# Side-chain changes in a minibinder for release factor glutamine methyltransferase

The target was release factor glutamine methyltransferase from Pseudomonadota.

Target sequence: MDDQRFDLIVANPPYIAANDPHLDEGDVRFEPRSALVGGADGLQCIRHIVAHACGHLKPGGWLLFEHGYDQADICGELLHAAGYIDILSRPDLAGIPRVAGGRSCT

Starting binder sequence: LSAEEEMSPALRRMAKRIVRKMLGDRYRRMEVLRYIPLPNGVSLIFARVAGFLVGLRFDERTNSWIIYVRRQ

Computed backbone of the complex, before any changes:
Amino acid sequence: MDDQRFDLIVANPPYIAANDPHLDEGDVRFEPRSALVGGADGLQCIRHIVAHACGHLKPGGWLLFEHGYDQADICGELLHAAGYIDILSRPDLAGIPRVAGGRSCT
Amino acid sequence: LSAEEEMSPALRRMAKRIVRKMLGDRYRRMEVLRYIPLPNGVSLIFARVAGFLVGLRFDERTNSWIIYVRRQ
């Protein structure tokens, strides 16, 4: 089942860190913690997607994903380390970087 | 019997919103080809839209999703 390749993969993974103080405040406490938690540093799902998407992209295909408000720099580093090119970052409507991505060279 | 008839209306609306957001003003009609519910609150949805084949994995427990797109 790994023989299909795509032109584009877009993801909205969970990205809030397990030790994030926001987990104990406000409306977050009424949601399942698994819905808001992305591992110890909030990056477990993002690392998995970045590492594994290349095998499912056509050469020159794109991976795009949403990330947390403070994760733009680390997501760019993860993409670069994984061999993506043309790495990009896009802001939300408030000007906060929330989307990262890269193009597969393979 | 059809894949669309097996999907809840809420899941169908959510899948349509995600795909429409990706394609913008292109084509708005989505033809669901396959729907696979998994026990852990994950839905796999495969569709044809505007000359594209689209695969969507939606996880209701985390409200997260992945969409895969290719031309036919």
């Amino acid at each position: 089942m790994d023989d299909q390749r795509f032109d584009l993969i877009v993801a909205n993974p969970p990205y809030i860190a397990a030790n994030d103080p926001h987990l104990d405040e406000g409306d977050v406490r009424f949601e399942p913690r698994s819905a808001l938690v992305g591992g110890a540093d909030g990056l477990q799902c993002i690392r998995h997607i970045v590492a594994h998407a290349c095998g499912h992209l056509k050469p020159g295909g794109w991976l795009l994903f949403e990330h947390g408000y403070d994760q733009a720099d680390i997501c760019g580093e993860l993409l670069h380390a994984a061999g993506y090119i043309d790495i990009l970052s896009r802001p939300d409507l408030a000007g906060i970087p929330r989307v990262a991505g890269g193009r597969s060279c393979t | 019997l059809s894949a669309e008839e097996e999907m809840s209306p809420a899941l169908r609306r959510m899948a349509k919103r995600i795909v429409r957001k990706m394609l913008g003003d292109r084509y708005r009609r989505m033809e669901v080809l396959r729907y696979i519910p998994l026990p852990n609150g994950v839905s796999l949805i495969f569709a044809r839209v505007a000359g594209f084949l689209v695969g969507l994995r939606f996880d209701e427990r985390t409200n997260s999703w992945i969409i895969y797109v290719r031309r036919q």

All structures and changes in binding described here were computed, not measured.

## Round 1: Arg26→Glu and Phe58→Ile

Binder Arg26 in helix 2 and Phe58 in strand 3, neither in steady contact with the target, were mutated together. The pair was predicted to come out ahead of the starting design and was carried forward. Neither new residue engaged the target, but binder Phe46 now met target Met1, and binder Ser64 met target Pro14. The benefit may have been indirect, and could not be assigned to either mutation alone.

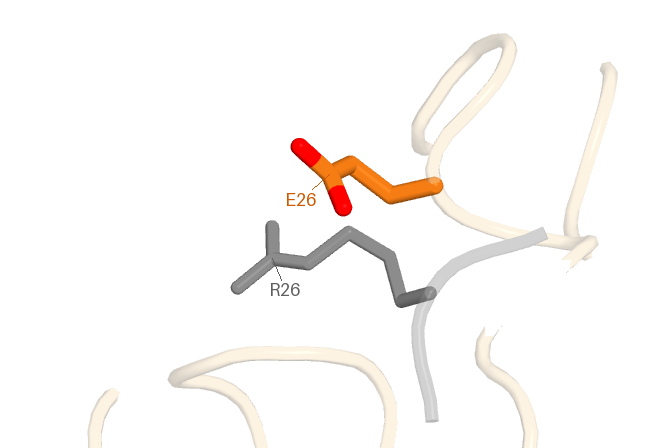
Arg26→Glu, with the old side chain gray and the new one orange; target residues, blue in close-ups, were too distant to draw. The close-ups each come from a single predicted structure, whose polar contacts are dashed; only those that persist from model to model count as bonds in the text.

## Round 2: Trp65→Tyr

Trp65, in binder strand 4, lay against target Val10 and Asn12 and shared a backbone hydrogen bond with Asn12. The Trp65→Tyr variant was predicted to bind worse than the best design so far and was dropped. Tyrosine preserved the interactions with Asn12 but lost Val10, suggesting that the larger indole ring was needed to cover that nonpolar side chain.

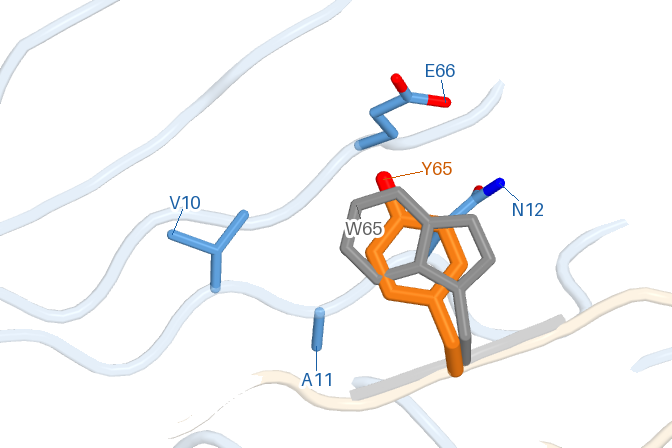
Trp65→Tyr beside target Val10, Ala11, Asn12 and Glu66.

## Round 3: Ile66→Tyr and Arg70→Tyr

Both mutations fell in binder strand 4. Ile66 had touched target Ala11 and Ile49, while Arg70 had hydrogen-bonded to target Gln4 and rested against Phe6. In predicted binding, the pair was a large step backward from the best design so far and was discarded. The variant could not be placed reliably on the target, leaving its contacts unknown. A bulky, hydroxyl-bearing ring may have fitted poorly at position 66, but the two effects were not separated.

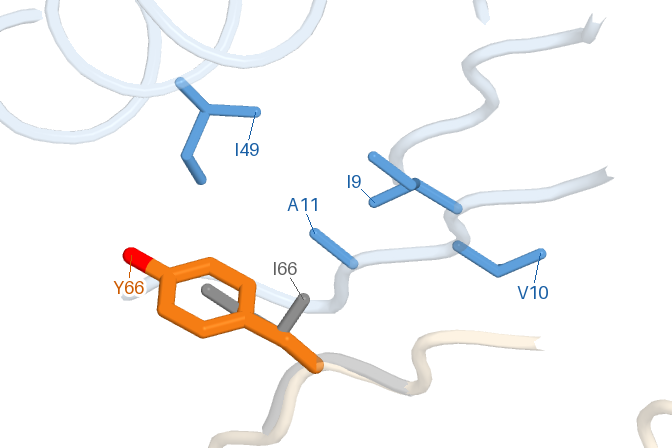
Ile66→Tyr laid onto the earlier design's pose, with target Ile9, Val10, Ala11 and Ile49.

## Round 4: Arg70→Lys

Binder Arg70, the partner of target Gln4 and Phe6, was next mutated alone. For the Arg70→Lys variant, modelled binding remained about the same, and arginine stayed. Lysine reproduced both contacts, presumably because it too offered a long hydrocarbon stem ending in a hydrogen-bond donor.

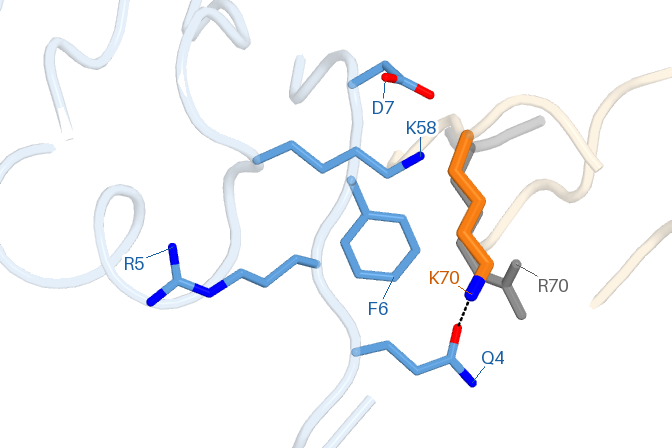
Arg70→Lys with target Gln4, Arg5, Phe6, Asp7 and Lys58.

## Round 5: Met22→Ile

Met22 reached from binder helix 1 to target Val10. With Met22→Ile, computed binding improved relative to the best design so far, and the mutation was kept. Isoleucine touched the same valine, so no new partner explained the gain. A stiffer, β-branched side chain may have fitted more snugly, or given up less freedom on binding, than flexible methionine.

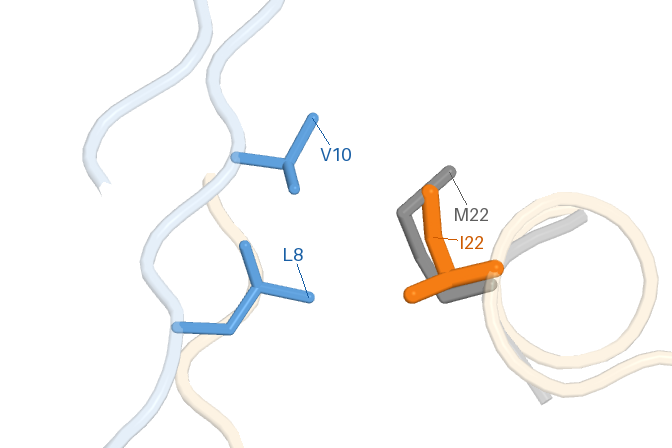
Met22→Ile near target Leu8 and Val10.

## Round 6: Ile67→Glu

Ile67, in binder strand 4, engaged target Val10 through both packing and backbone hydrogen bonding. The Ile67→Glu variant was predicted to bind far less strongly than the best design so far and was rejected. Glutamate retained the backbone bond but lost the packing. Contacts gained by binder Thr62 with target Ala35 and binder Val69 with target Leu8 did not compensate. The likely cost was replacing a hydrophobic contact with a carboxylate, which prefers to be surrounded by water.

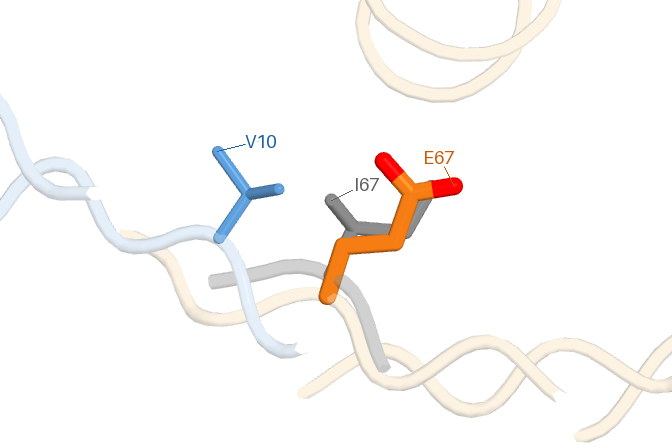
Ile67→Glu next to target Val10.

## Round 7: Asn40→Val

Asn40, in a binder loop, only grazed target Glu31. If tested, Asn40→Val would be expected to come out level with the best design so far, and it was not adopted. Valine made no lasting target contact, which suggested that the original one had contributed little.

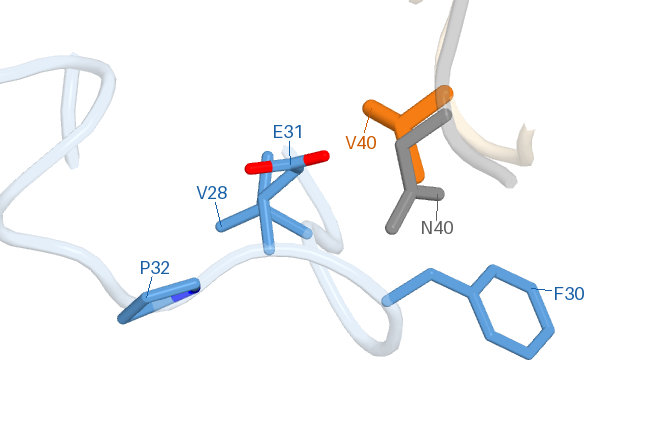
Asn40→Val with target Val28, Phe30, Glu31 and Pro32.

## Round 8: Arg70→Lys

This strand 4 mutation was repeated in the binder carrying Ile22, where Arg70 leaned on target Phe6 without bonding to Gln4. In modelled binding, it was neither a gain nor a loss, and arginine again stayed. Lysine kept the Phe6 contact and added a hydrogen bond to Gln4. That bond apparently mattered little, perhaps because water could satisfy the same groups.

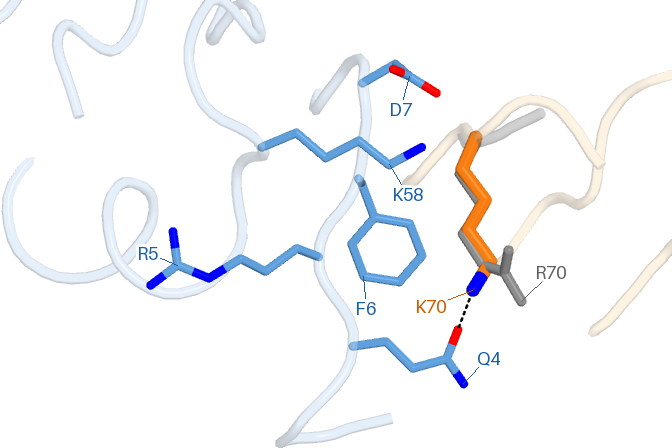
Arg70→Lys among target Gln4, Arg5, Phe6, Asp7 and Lys58.

## Round 9: Ile66→Lys

Binder Ile66, nestled against target Ala11 and Ile49, was now mutated by itself. For the Ile66→Lys variant, predicted binding deteriorated sharply, so isoleucine was retained. Lysine still touched Ala11 but no longer Ile49. A new salt bridge from binder Lys21 to target Glu66, and packing of binder Val69 against target Leu8, did not offset the change. This nonpolar patch probably suited a compact hydrophobic group much better than a flexible, charged one.

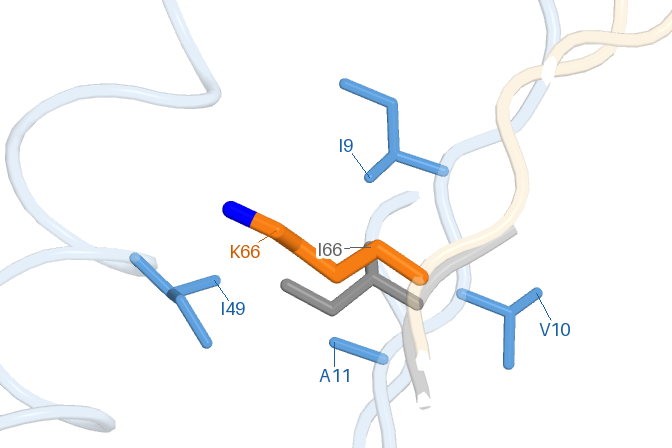
Ile66→Lys with target Ile9, Val10, Ala11 and Ile49.

## Round 10: Ile22→Val

This mutation shortened binder Ile22, the helix 1 contact with target Val10, by one carbon. Relative to the best design so far, computed binding was essentially unchanged, and Ile22 remained. The shorter side chain still reached Val10, consistent with a β-branched hydrophobic shape mattering more here than length.

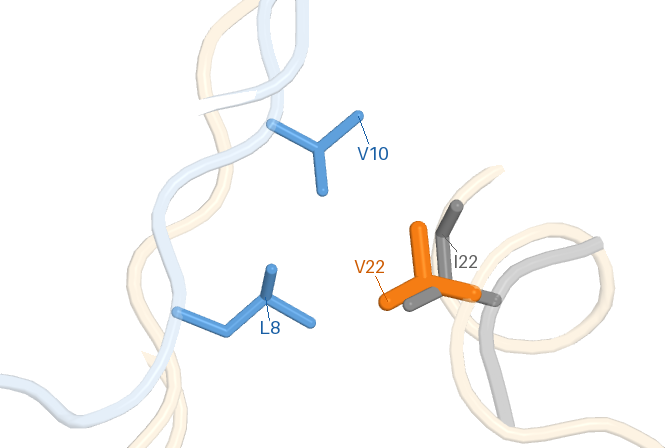
Ile22→Val beside target Leu8 and Val10.

## Round 11: Asn40→Tyr

Binder Asn40, which brushed target Glu31 from its loop, was exchanged for an aromatic residue. The Asn40→Tyr variant was predicted to bind about as strongly as the best design so far and was not kept. Tyrosine settled against target Pro32, while binder Ile66 lost contact with target Ile49. These changes may have cancelled, or this loop position may simply have had little influence.

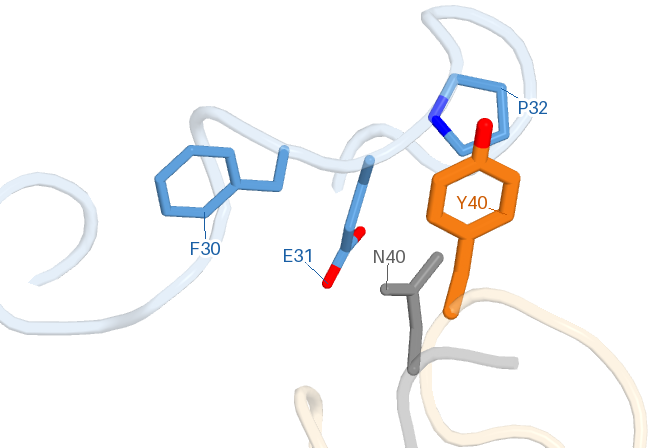
Asn40→Tyr near target Phe30, Glu31 and Pro32.

## Round 12: Gly55→Lys

Gly55, in binder strand 3, had no consistent contact with the target. Gly55→Lys was expected to come out ahead of the best design so far and was carried forward. Lysine made only glancing contact with target Asp2, too little to explain the result securely. Attraction between the opposite charges may have helped, and replacing flexible glycine may also have steadied the strand.

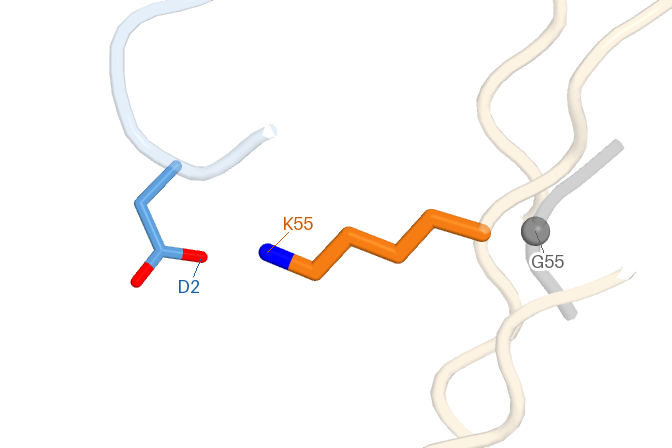
Gly55→Lys with target Asp2.

## Round 13: Phe46→Ile and Arg70→Leu

Phe46, in binder strand 2, touched target Met1, while binder Arg70 bonded to target Gln4 and lay against Phe6. The double variant was predicted to bind about as well as the best design so far, and neither mutation was adopted. Ile46 lost Met1, whereas Leu70 packed against Gln4 and Phe6 without the hydrogen bond. Binder Val69 also gained contact with target Leu8. Unless opposing effects balanced, nonpolar packing seemed sufficient at position 70.

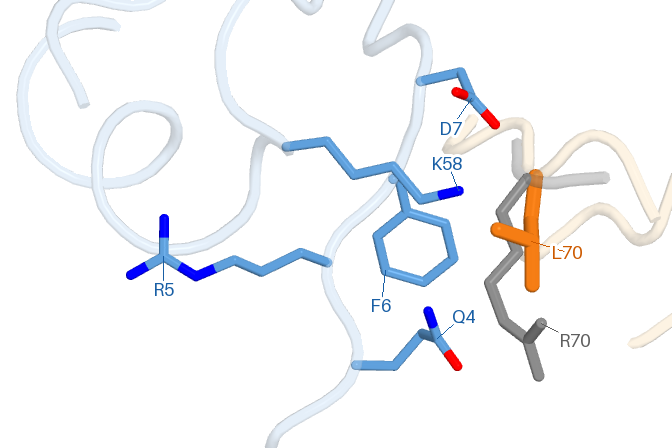
Arg70→Leu with target Gln4, Arg5, Phe6, Asp7 and Lys58.

## Round 14: Phe46→Gln

Binder Phe46 traded the ring that touched target Met1 for a polar amide. For this variant, predicted binding held roughly steady, and phenylalanine stayed. Glutamine found no stable target partner. Elsewhere, binder Lys55 came against target Phe6, and binder Arg70 lost its bond to target Gln4. The contact with Met1, at the very end of the target chain, appeared dispensable.

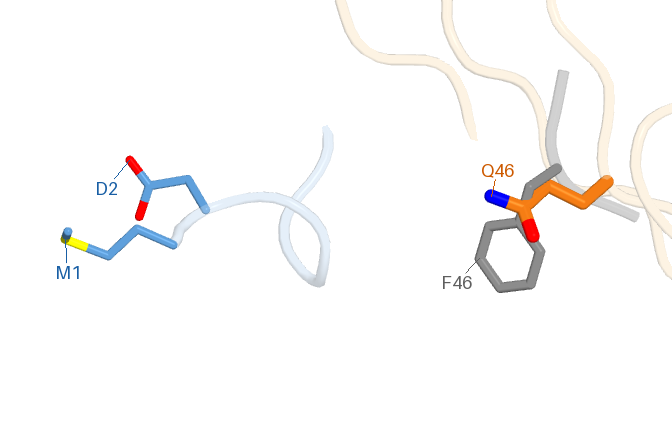
Phe46→Gln near target Met1 and Asp2.

## Round 15: Phe46→Tyr and Arg71→Lys

These conservative mutations altered binder Phe46, which touched target Met1, and binder Arg71 in strand 4, which made a backbone hydrogen bond to target Asp7. Relative to the best design so far, modelled binding was about unchanged, and the pair was set aside. Tyr46 lost the Met1 contact, while Lys71 kept the bond, as seemed reasonable for an interaction made through the main chain.

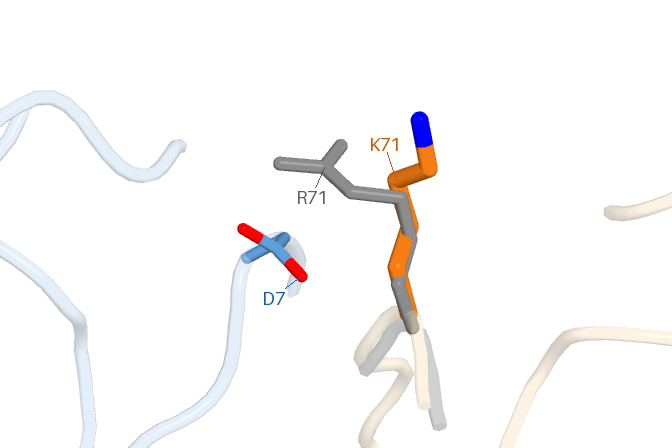
Arg71→Lys beside target Asp7.

## Round 16: Thr62→Ser

This mutation removed a methyl group from Thr62, a binder loop residue resting on target Ala35. The Thr62→Ser variant was predicted to bind about as strongly as the best design so far, and threonine was retained. The binder shifted on the target, leaving serine in faint contact with target Pro14 and Ile16, and binder Arg70 without its bond to target Gln4. The loop apparently tolerated more than one arrangement.

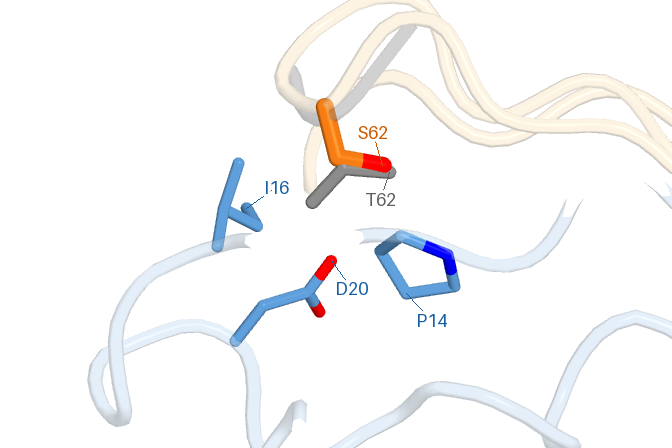
Thr62→Ser, with the old binder laid onto the new pose, near target Pro14, Ile16 and Asp20.

## The best design overall

The best design came from round 12 and carried Met22→Ile, Arg26→Glu, Gly55→Lys and Phe58→Ile. It was predicted to bind far better than the starting design, and its interface was modelled with confidence.

Final binder sequence: LSAEEEMSPALRRMAKRIVRKILGDEYRRMEVLRYIPLPNGVSLIFARVAGFLVKLRIDERTNSWIIYVRRQ

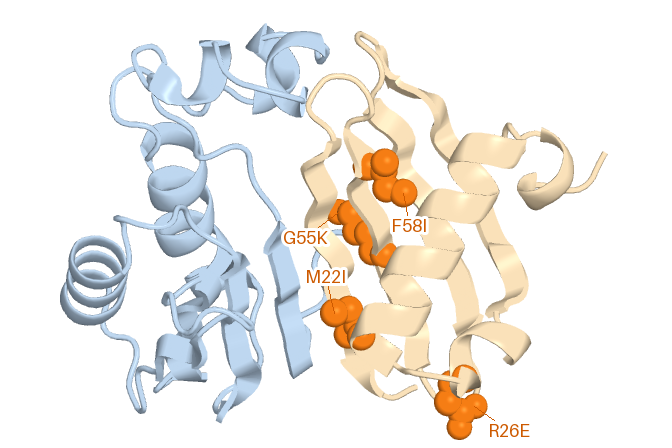
The final complex, with the target pale blue, the binder pale orange and side chains that differ from the start as orange spheres.

## What this target wanted from a binder

The predictions favored an interface built on binder strand 4, with the backbones of Trp65, Ile67, Val69 and Arg71 hydrogen-bonded along the target strand from Asp7 to Asn12. They also favored hydrophobic side chains around this pairing: a large aromatic at binder position 65 over target Val10 and Asn12, isoleucine at 66 against target Ala11 and Ile49, and isoleucine at 67 against target Val10. Binder position 22 met the same valine and did best with isoleucine or valine. Binder Ser64 and Tyr68 also touched the target but were never varied.

Beyond this core, the predictions preferred lysine to glycine at binder position 55, and favored Glu26 and Ile58 as a pair. Binder position 70 accepted arginine, lysine or, in a double mutant, leucine, all of which reached target Phe6. Binder positions 40, 46, 62 and 71 were largely indifferent to the mutations tried.

The predictions argued most strongly against lysine at 66, glutamate at 67 and paired tyrosines at 66 and 70, and also against shrinking Trp65 to tyrosine. Above all, they favored keeping charge out of the nonpolar packing beside the paired strands.